Designing a nanobody against a DUF3127 domain

The chemical problem here is a mixed surface. The target is a DUF3127 domain-containing protein from an unclassified Mucilaginibacter, and the site lies on neighbouring strands and a loop. Greasy side chains sit next to positively charged ones, and strand backbone is open to hydrogen bonding. A binder has to bury the first, balance the second and use the third. The binder is a nanobody, a single antibody domain that makes contact through three loops (CDR1 to CDR3) and some framework. Every structure and every verdict on binding below was computed from models of the complex; none was measured.

Target sequence: MAILMDPITRKHVSRALFCFGFIAVSYGLLRREKAMKHTVVVIAKVTGFQHPKIDRTEVDIQYNYDGKMVNSDFSLRHPDSLKVNTKIRLLISSVYPTESQYIKYIGVENQ
Starting nanobody: EVQLVESGGGVVQPGGSLRLSCVASRISQLSDVMAWYRQTPGNQRDWLATITSSGRTYYADSVKGRFTVSRDNAKNTVYLQMNSLRPEDTALYYCRDNEDGYWGQGTLVTVSS

Structure prediction before any mutation:
Amino acid sequence: MAILMDPITRKHVSRALFCFGFIAVSYGLLRREKAMKHTVVVIAKVTGFQHPKIDRTEVDIQYNYDGKMVNSDFSLRHPDSLKVNTKIRLLISSVYPTESQYIKYIGVENQ
Amino acid sequence: EVQLVESGGGVVQPGGSLRLSCVASRISQLSDVMAWYRQTPGNQRDWLATITSSGRTYYADSVKGRFTVSRDNAKNTVYLQMNSLRPEDTALYYCRDNEDGYWGQGTLVTVSS
Repeated sequence: MAILMDPITRKHVSRALFCFGFIAVSYGLLRREKAMKHTVVVIAKVTGFQHPKIDRTEVDIQYNYDGKMVNSDFSLRHPDSLKVNTKIRLLISSVYPTESQYIKYIGVENQ
Repeated sequence: EVQLVESGGGVVQPGGSLRLSCVASRISQLSDVMAWYRQTPGNQRDWLATITSSGRTYYADSVKGRFTVSRDNAKNTVYLQMNSLRPEDTALYYCRDNEDGYWGQGTLVTVSS
């Protein structure tokens, strides 16, 4: 016997799936909004590179925040002039200061 | 594949002003982090200014107080207002999508008597 849902049950399951997806997306958007509302600039040092995809480079970085050294990374296409020990300016969330998902690349620290 | 096109470069006297524009095409909206750079012959590109989608701005010390970056998200356009121009500001000026790493072709600014 095939597992078939009647039309009413199928409608409720479909609604539940859409609601769950909406709640999950909404939660993620609210968290990101909070994270990016309170940001600070840090000077980071490039410590390495990883290439998980053809068109993207994960740039490994190290910065000091609140007296603690943080090792993290961010993703960048065509990191043209970056090399190990390059100093760069990053925007990080002061709410989640060690979470790599909120890092934004500002520019190279001119030397 | 985003296309960035800079315009507004030209020849200006010291102390003068120019406004550069960078129009992004083939996207529905500007990336979150947009930036301006410049390059002189034989040198790497120097970062000048960055603007985020929330309107926050960041400047290199060499241009702070003289240059202003702005964006118009409805027009997919980033601007660089350059005031109090000096001969050392002579360079090829580039717009960059710092989120995805795409560069424009550059627009030449010459500051000369």

Residues are numbered sequentially along each chain, not by an antibody scheme. On the target, V41, L91 and I106 formed the greasy part, with K104, R89 and R77 supplying positive charge. In the starting model, the binder's Y58 packed on the greasy part, its D32 and E99 formed salt bridges with K104, and its W47 covered R89, I106 and G107. Both chains have an R56, so each mention says which is meant.

The first mutant carried Y59E, in CDR2. Basically, Y59E was predicted to push binding nowhere. Y59 had used its backbone, not its side chain, to hydrogen-bond target R89. E59 lost that bond and only grazed R89, while the binder's W47 gained packing on target V108. The lost bond was probably worth little. The working design stayed as it was.

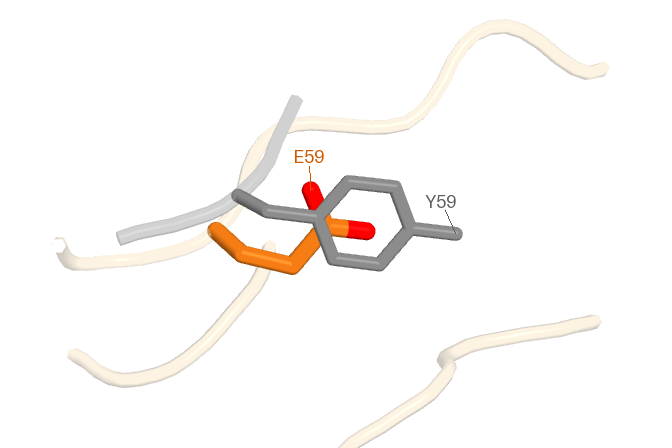
Close-up of Y59E, with the old side chain gray and the new one orange; target residues would be blue, but none is close enough to be drawn. Only one of the repeated predictions is pictured each time, with dashes for its possible hydrogen bonds; the text counts only contacts that most of the models share.

The next mutant put histidine at the same position, Y59H. For binding to the target, Y59H was predicted to be neutral. Again the backbone bond to R89 gave way to a marginal contact, and the salt bridge between the binder's D100 and target R56 disappeared as well. With an acid and a histidine both tolerated, the side chain at 59 seemed to matter little. The working design was kept.

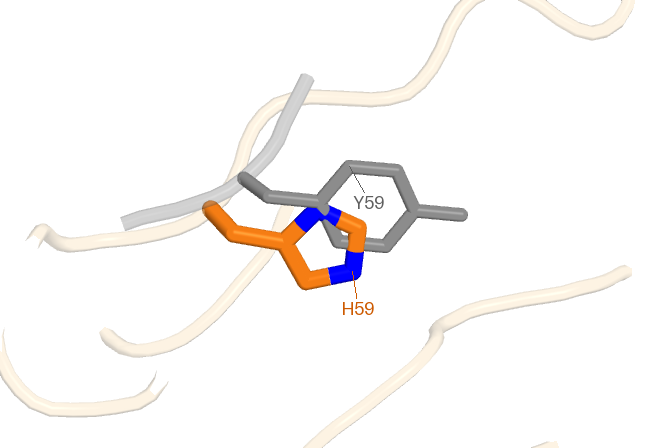
Close-up of Y59H; no target residue is close enough to be drawn.

One position earlier in CDR2, the change was Y58H. The short version for Y58H: likely worse binding. Y58 had packed on V41, L91 and I106 of the target. The model could not place H58 with confidence, so only the loss can be read. Histidine is smaller and more polar than tyrosine, which probably suits this greasy surface less well. Y58 stayed.

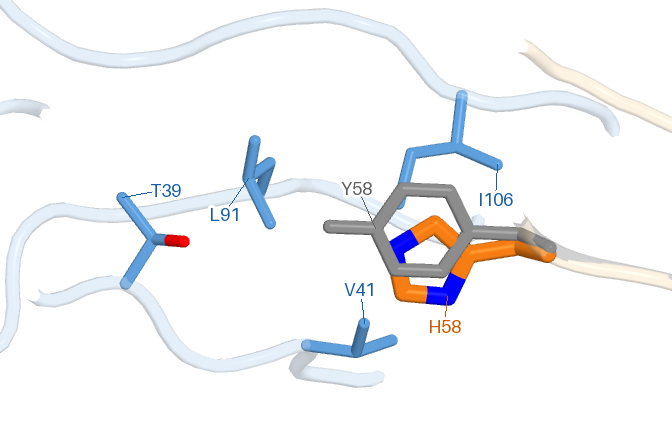
Close-up of Y58H, laid onto the earlier design's pose, with target residues T39, V41, L91 and I106.

Two changes came together in the next mutant: A35Q in CDR1 and R56I in CDR2. A35Q with R56I, applied to this binder, was predicted to yield a much looser binder of the target. A35 had sat at the edge of contact with target I106, while the binder's R56 had hydrogen-bonded T39 and the backbone of K37. Neither new side chain could be placed reliably. Glutamine is much bulkier than alanine and may not have fitted, but the pair cannot be separated here. Neither change was carried forward.

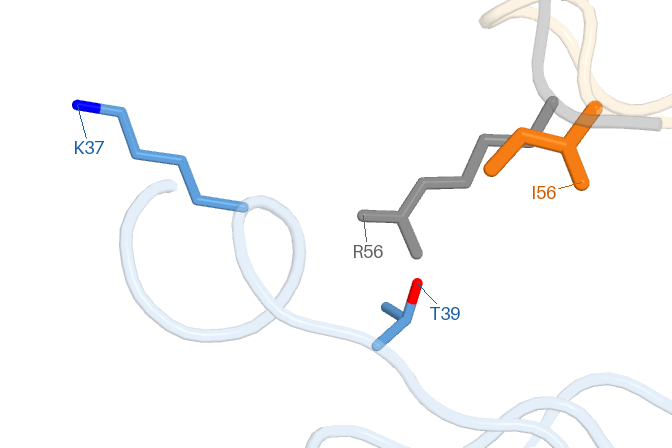
Close-up of R56I, with target residues K37 and T39.

In CDR3, E99D and D100E were made together, exchanging one acid for another at each position. Basically, E99D with D100E was predicted to push binding upward. D99 kept the salt bridge to target K104. E100 gave up the one D100 had made with target R56 and came only marginally near R77. Elsewhere, the binder's Q44 packed on S81, and the side chains of R96 and N98 gained hydrogen bonds to the backbone of R77 and Y105. Packing by N98 on Y105 and by Y102 on R77 was lost. The gain may come from this resettling of the loop, but neither change can claim it alone. Both were carried into the working design.

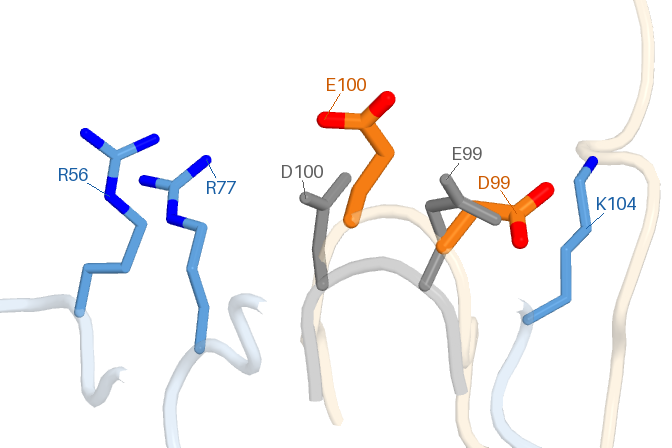
Close-up of E99D and D100E, with target residues R56, R77 and K104.

Next came N98Q, also in CDR3. For binding to the target, N98Q was predicted to be neutral. The side chain of N98 had hydrogen-bonded the backbone of Y105 and I106. Q98 kept the bond to I106 and packed on Y105 instead. E100 regained a salt bridge with target R56 and Y102 packed on R77, while G101 lost its backbone bond to H78. Glutamine has the same amide group on a longer arm, which probably explains the tolerance. N98 stayed.

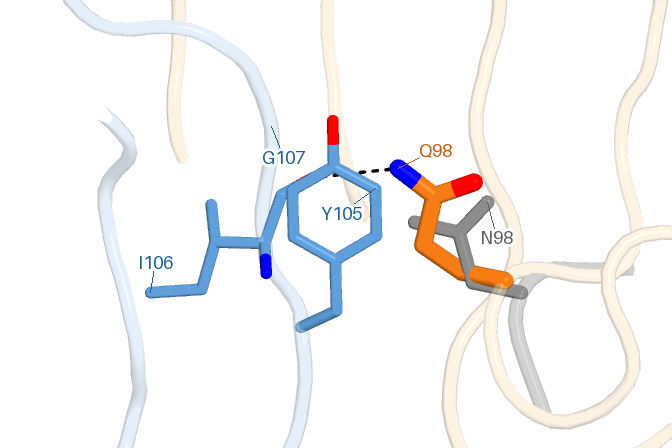
Close-up of N98Q, with target residues Y105, I106 and G107.

The next mutant returned to CDR2 with Y58N. The short version for Y58N: likely much worse binding. In the working design Y58 packed on target V41 and I106, and N58 had no dependable placement. Asparagine is small and polar and has no ring, so it probably could not cover this greasy patch. Y58 was retained.

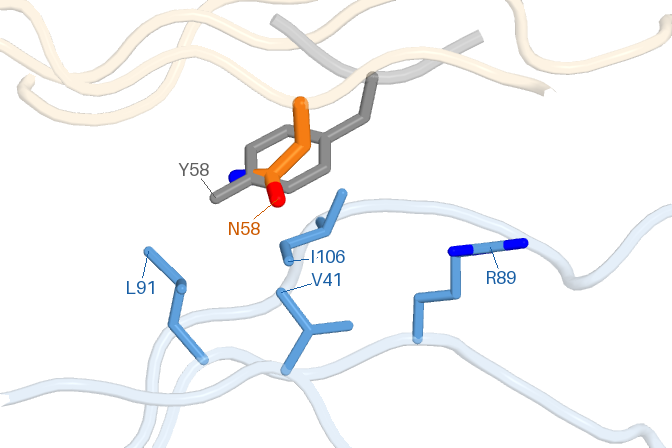
Close-up of Y58N, with target residues V41, R89, L91 and I106.

At position 56 of the binder, the change was R56D, a reversal of charge. R56D, applied to this binder, was predicted to yield a binder of the target equivalent to the working design. R56 had hydrogen-bonded T39; D56 held no steady contact, and the backbone bond from G101 to H78 was also lost. The bond to T39 probably contributed little. The working design did not change.

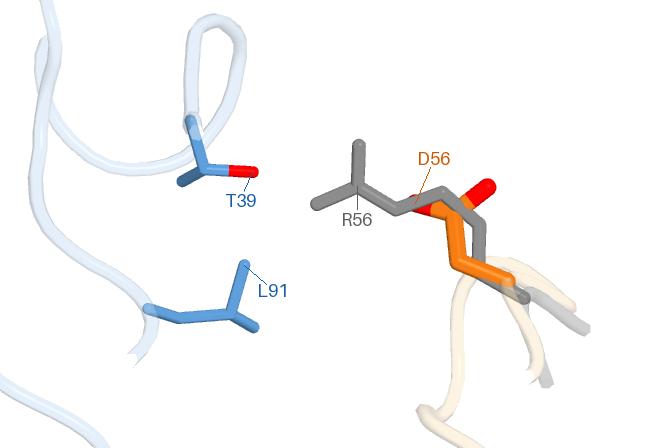
Close-up of R56D, with target residues T39 and L91.

Position 98 was changed again, this time by N98D. Basically, N98D was predicted to push binding sharply downward. N98 had bonded through its side chain to the backbone of Y105 and I106, and the model gave no trustworthy position for D98. Aspartate is close to asparagine in size but replaces the neutral amide with a negative charge, and that is the likely problem. N98 stayed.

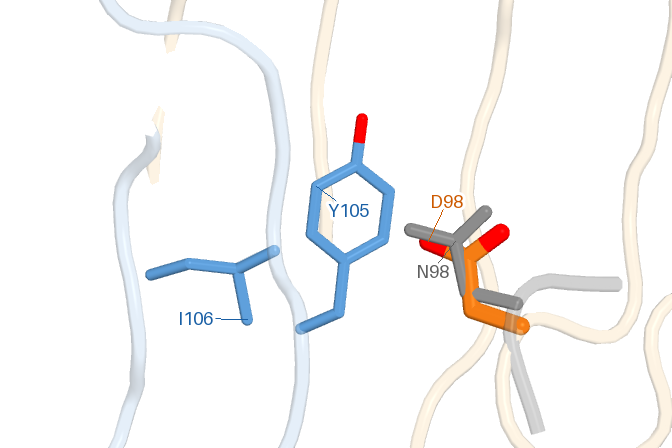
Close-up of N98D, with target residues Y105 and I106.

The following mutant joined D32Y in CDR1 to G101Q in CDR3. For binding to the target, D32Y with G101Q was predicted to be detrimental. D32 had held a salt bridge with K104; Y32 packed on M36 and L91 instead. Q101 packed on L76 and R77 but lost G101's backbone bond to H78. The binder's W103 also let go of H78 and D80. Losing a charge pair with K104 may have hurt, though the two changes were not tested apart. Neither was kept.

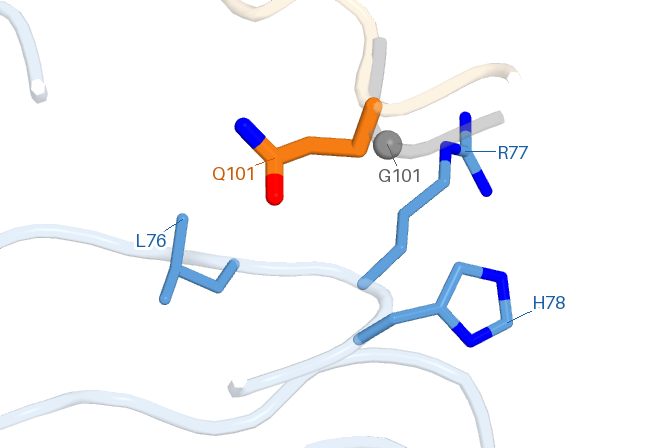
Close-up of G101Q, with target residues L76, R77 and H78.

Another pair followed, R56M in CDR2 and G101S in CDR3. The short version for R56M with G101S: likely worse binding. M56 lost the bond to T39 and found no steady partner. S101 packed on R77 and H78 and hydrogen-bonded the backbone of R77, yet R96 lost its own bonds to the backbone of those two residues, and Q44 left S81. Since R56D had been neutral, G101S is the likelier culprit, but that is not proven. The working design stood.

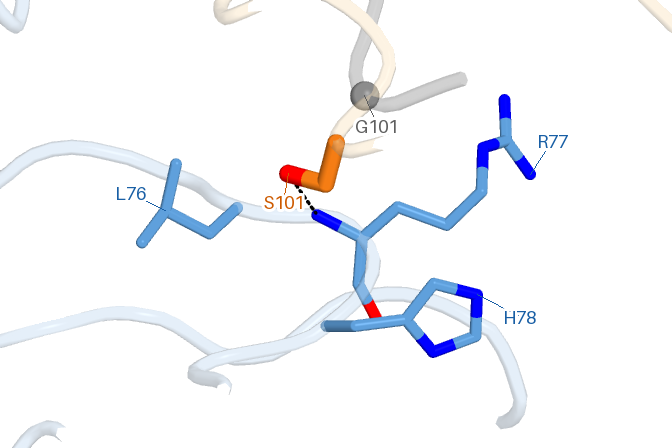
Close-up of G101S, with target residues L76, R77 and H78.

Position 58 came up again with Y58F. Y58F, applied to this binder, was predicted to yield a tighter binder of the target. The listed contacts were the same before and after, packing on V41 and I106, so they do not explain the gain. Phenylalanine keeps the ring and drops the polar hydroxyl, which probably suits a greasy patch better. F58 joined the working design.

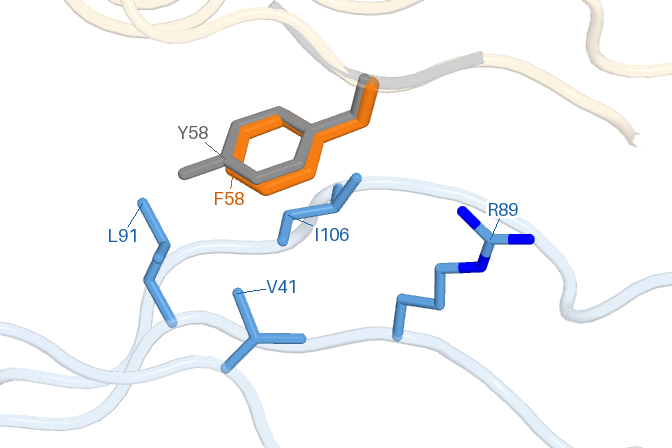
Close-up of Y58F, with target residues V41, R89, L91 and I106.

Next, R56L in CDR2 was paired with Y102Q in CDR3. Basically, R56L with Y102Q was predicted to push binding nowhere. L56 lost the hydrogen bonds to T39 and only skimmed T39 and L91, while position 102 went from a marginal contact with R77 to one with H78. The binder's R45 lost its salt bridge with D80, but Y37 gained contact with V108. These gains and losses may have offset each other. Neither change was adopted.

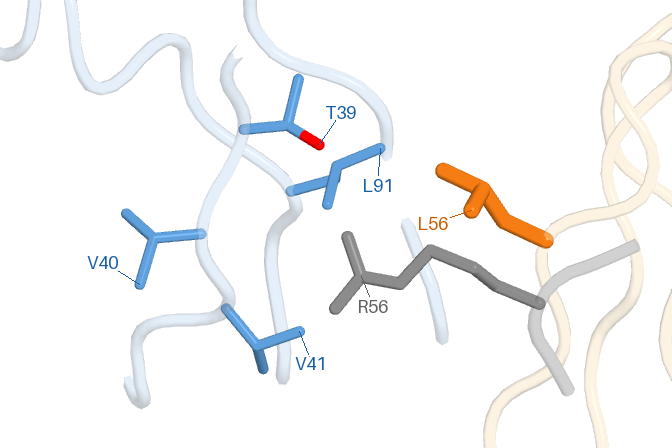
Close-up of R56L, with target residues T39, V40, V41 and L91.

The next mutant combined T50Q in CDR2 with Y102F in CDR3. For binding to the target, T50Q with Y102F was predicted to be strongly detrimental. T50 had packed on I106 and hydrogen-bonded its backbone, whereas Y102 had only brushed R77. Neither replacement had a reliable position. The longer glutamine may have been too large for the space beside I106, although the pair leaves this open. Both changes were dropped.

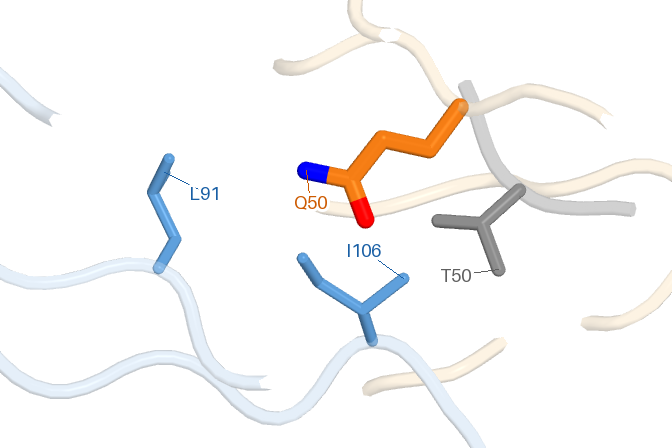
Close-up of T50Q, with target residues L91 and I106.

In CDR1, the change was D32E. The short version for D32E: likely worse binding. The salt bridge with K104 survived, so charge alone does not explain the drop. The backbone bond from R45 to S81 was lost, and the longer glutamate may fit less well. D32 was kept.

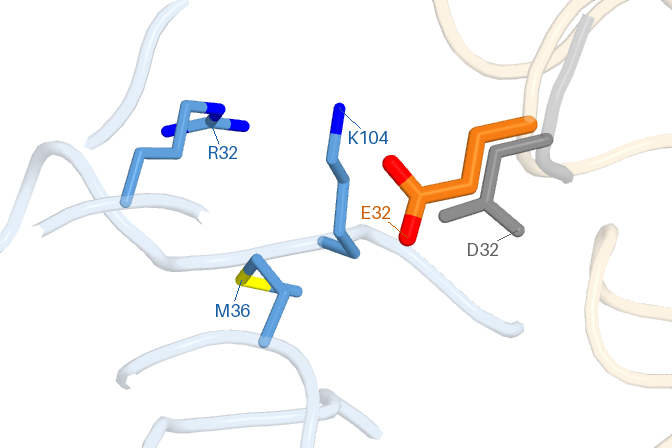
Close-up of D32E, with target residues R32, M36 and K104.

At position 99 in CDR3, the change was D99R. D99R, applied to this binder, was predicted to yield a much looser binder of the target. D99 had formed a salt bridge with K104, and R99 could not be placed with confidence. A positive side chain facing a lysine would probably be repelled. D99 stayed.

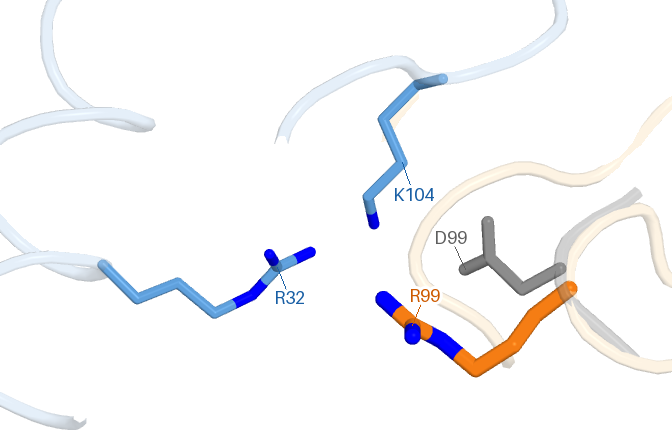
Close-up of D99R, laid onto the earlier design's pose, with target residues R32 and K104.

That closed the series. The best design was the one carrying E99D, D100E and Y58F, predicted to bind far better than the start, with moderate confidence in its modelled interface.

Best design: EVQLVESGGGVVQPGGSLRLSCVASRISQLSDVMAWYRQTPGNQRDWLATITSSGRTFYADSVKGRFTVSRDNAKNTVYLQMNSLRPEDTALYYCRDNDEGYWGQGTLVTVSS

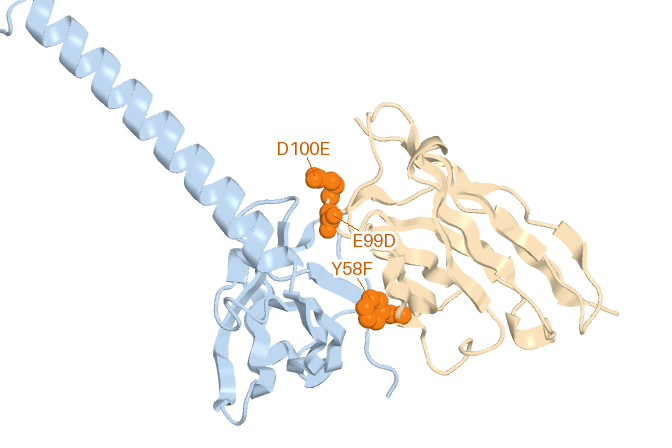
The whole final complex, target pale blue and binder pale orange, with the side chains that differ from the start as orange spheres.

What does this target want from a binder? The predictions favor a greasy aromatic ring at position 58, over V41 and I106: phenylalanine ranked above tyrosine, and histidine and asparagine fell below it. They favor acids at 32 and 99 facing K104. At 32, aspartate did better than glutamate; at 99, a positive charge should be avoided, while the benefit of aspartate over glutamate was seen only alongside D100E. Position 98 wants a neutral amide, asparagine or glutamine, to reach the strand backbone at I106, and not an acid.

Other advice is less certain. Threonine at 50, alanine at 35 and glycine at 101 are best left alone, because the mutants that changed them did worse, though always with a second change present. Positions 59 and 56 look forgiving: glutamate and histidine were tolerated at 59, and aspartate at 56. They are sensible places to adjust other properties of the binder, while the effort for affinity goes to 58, 98, 99 and 32.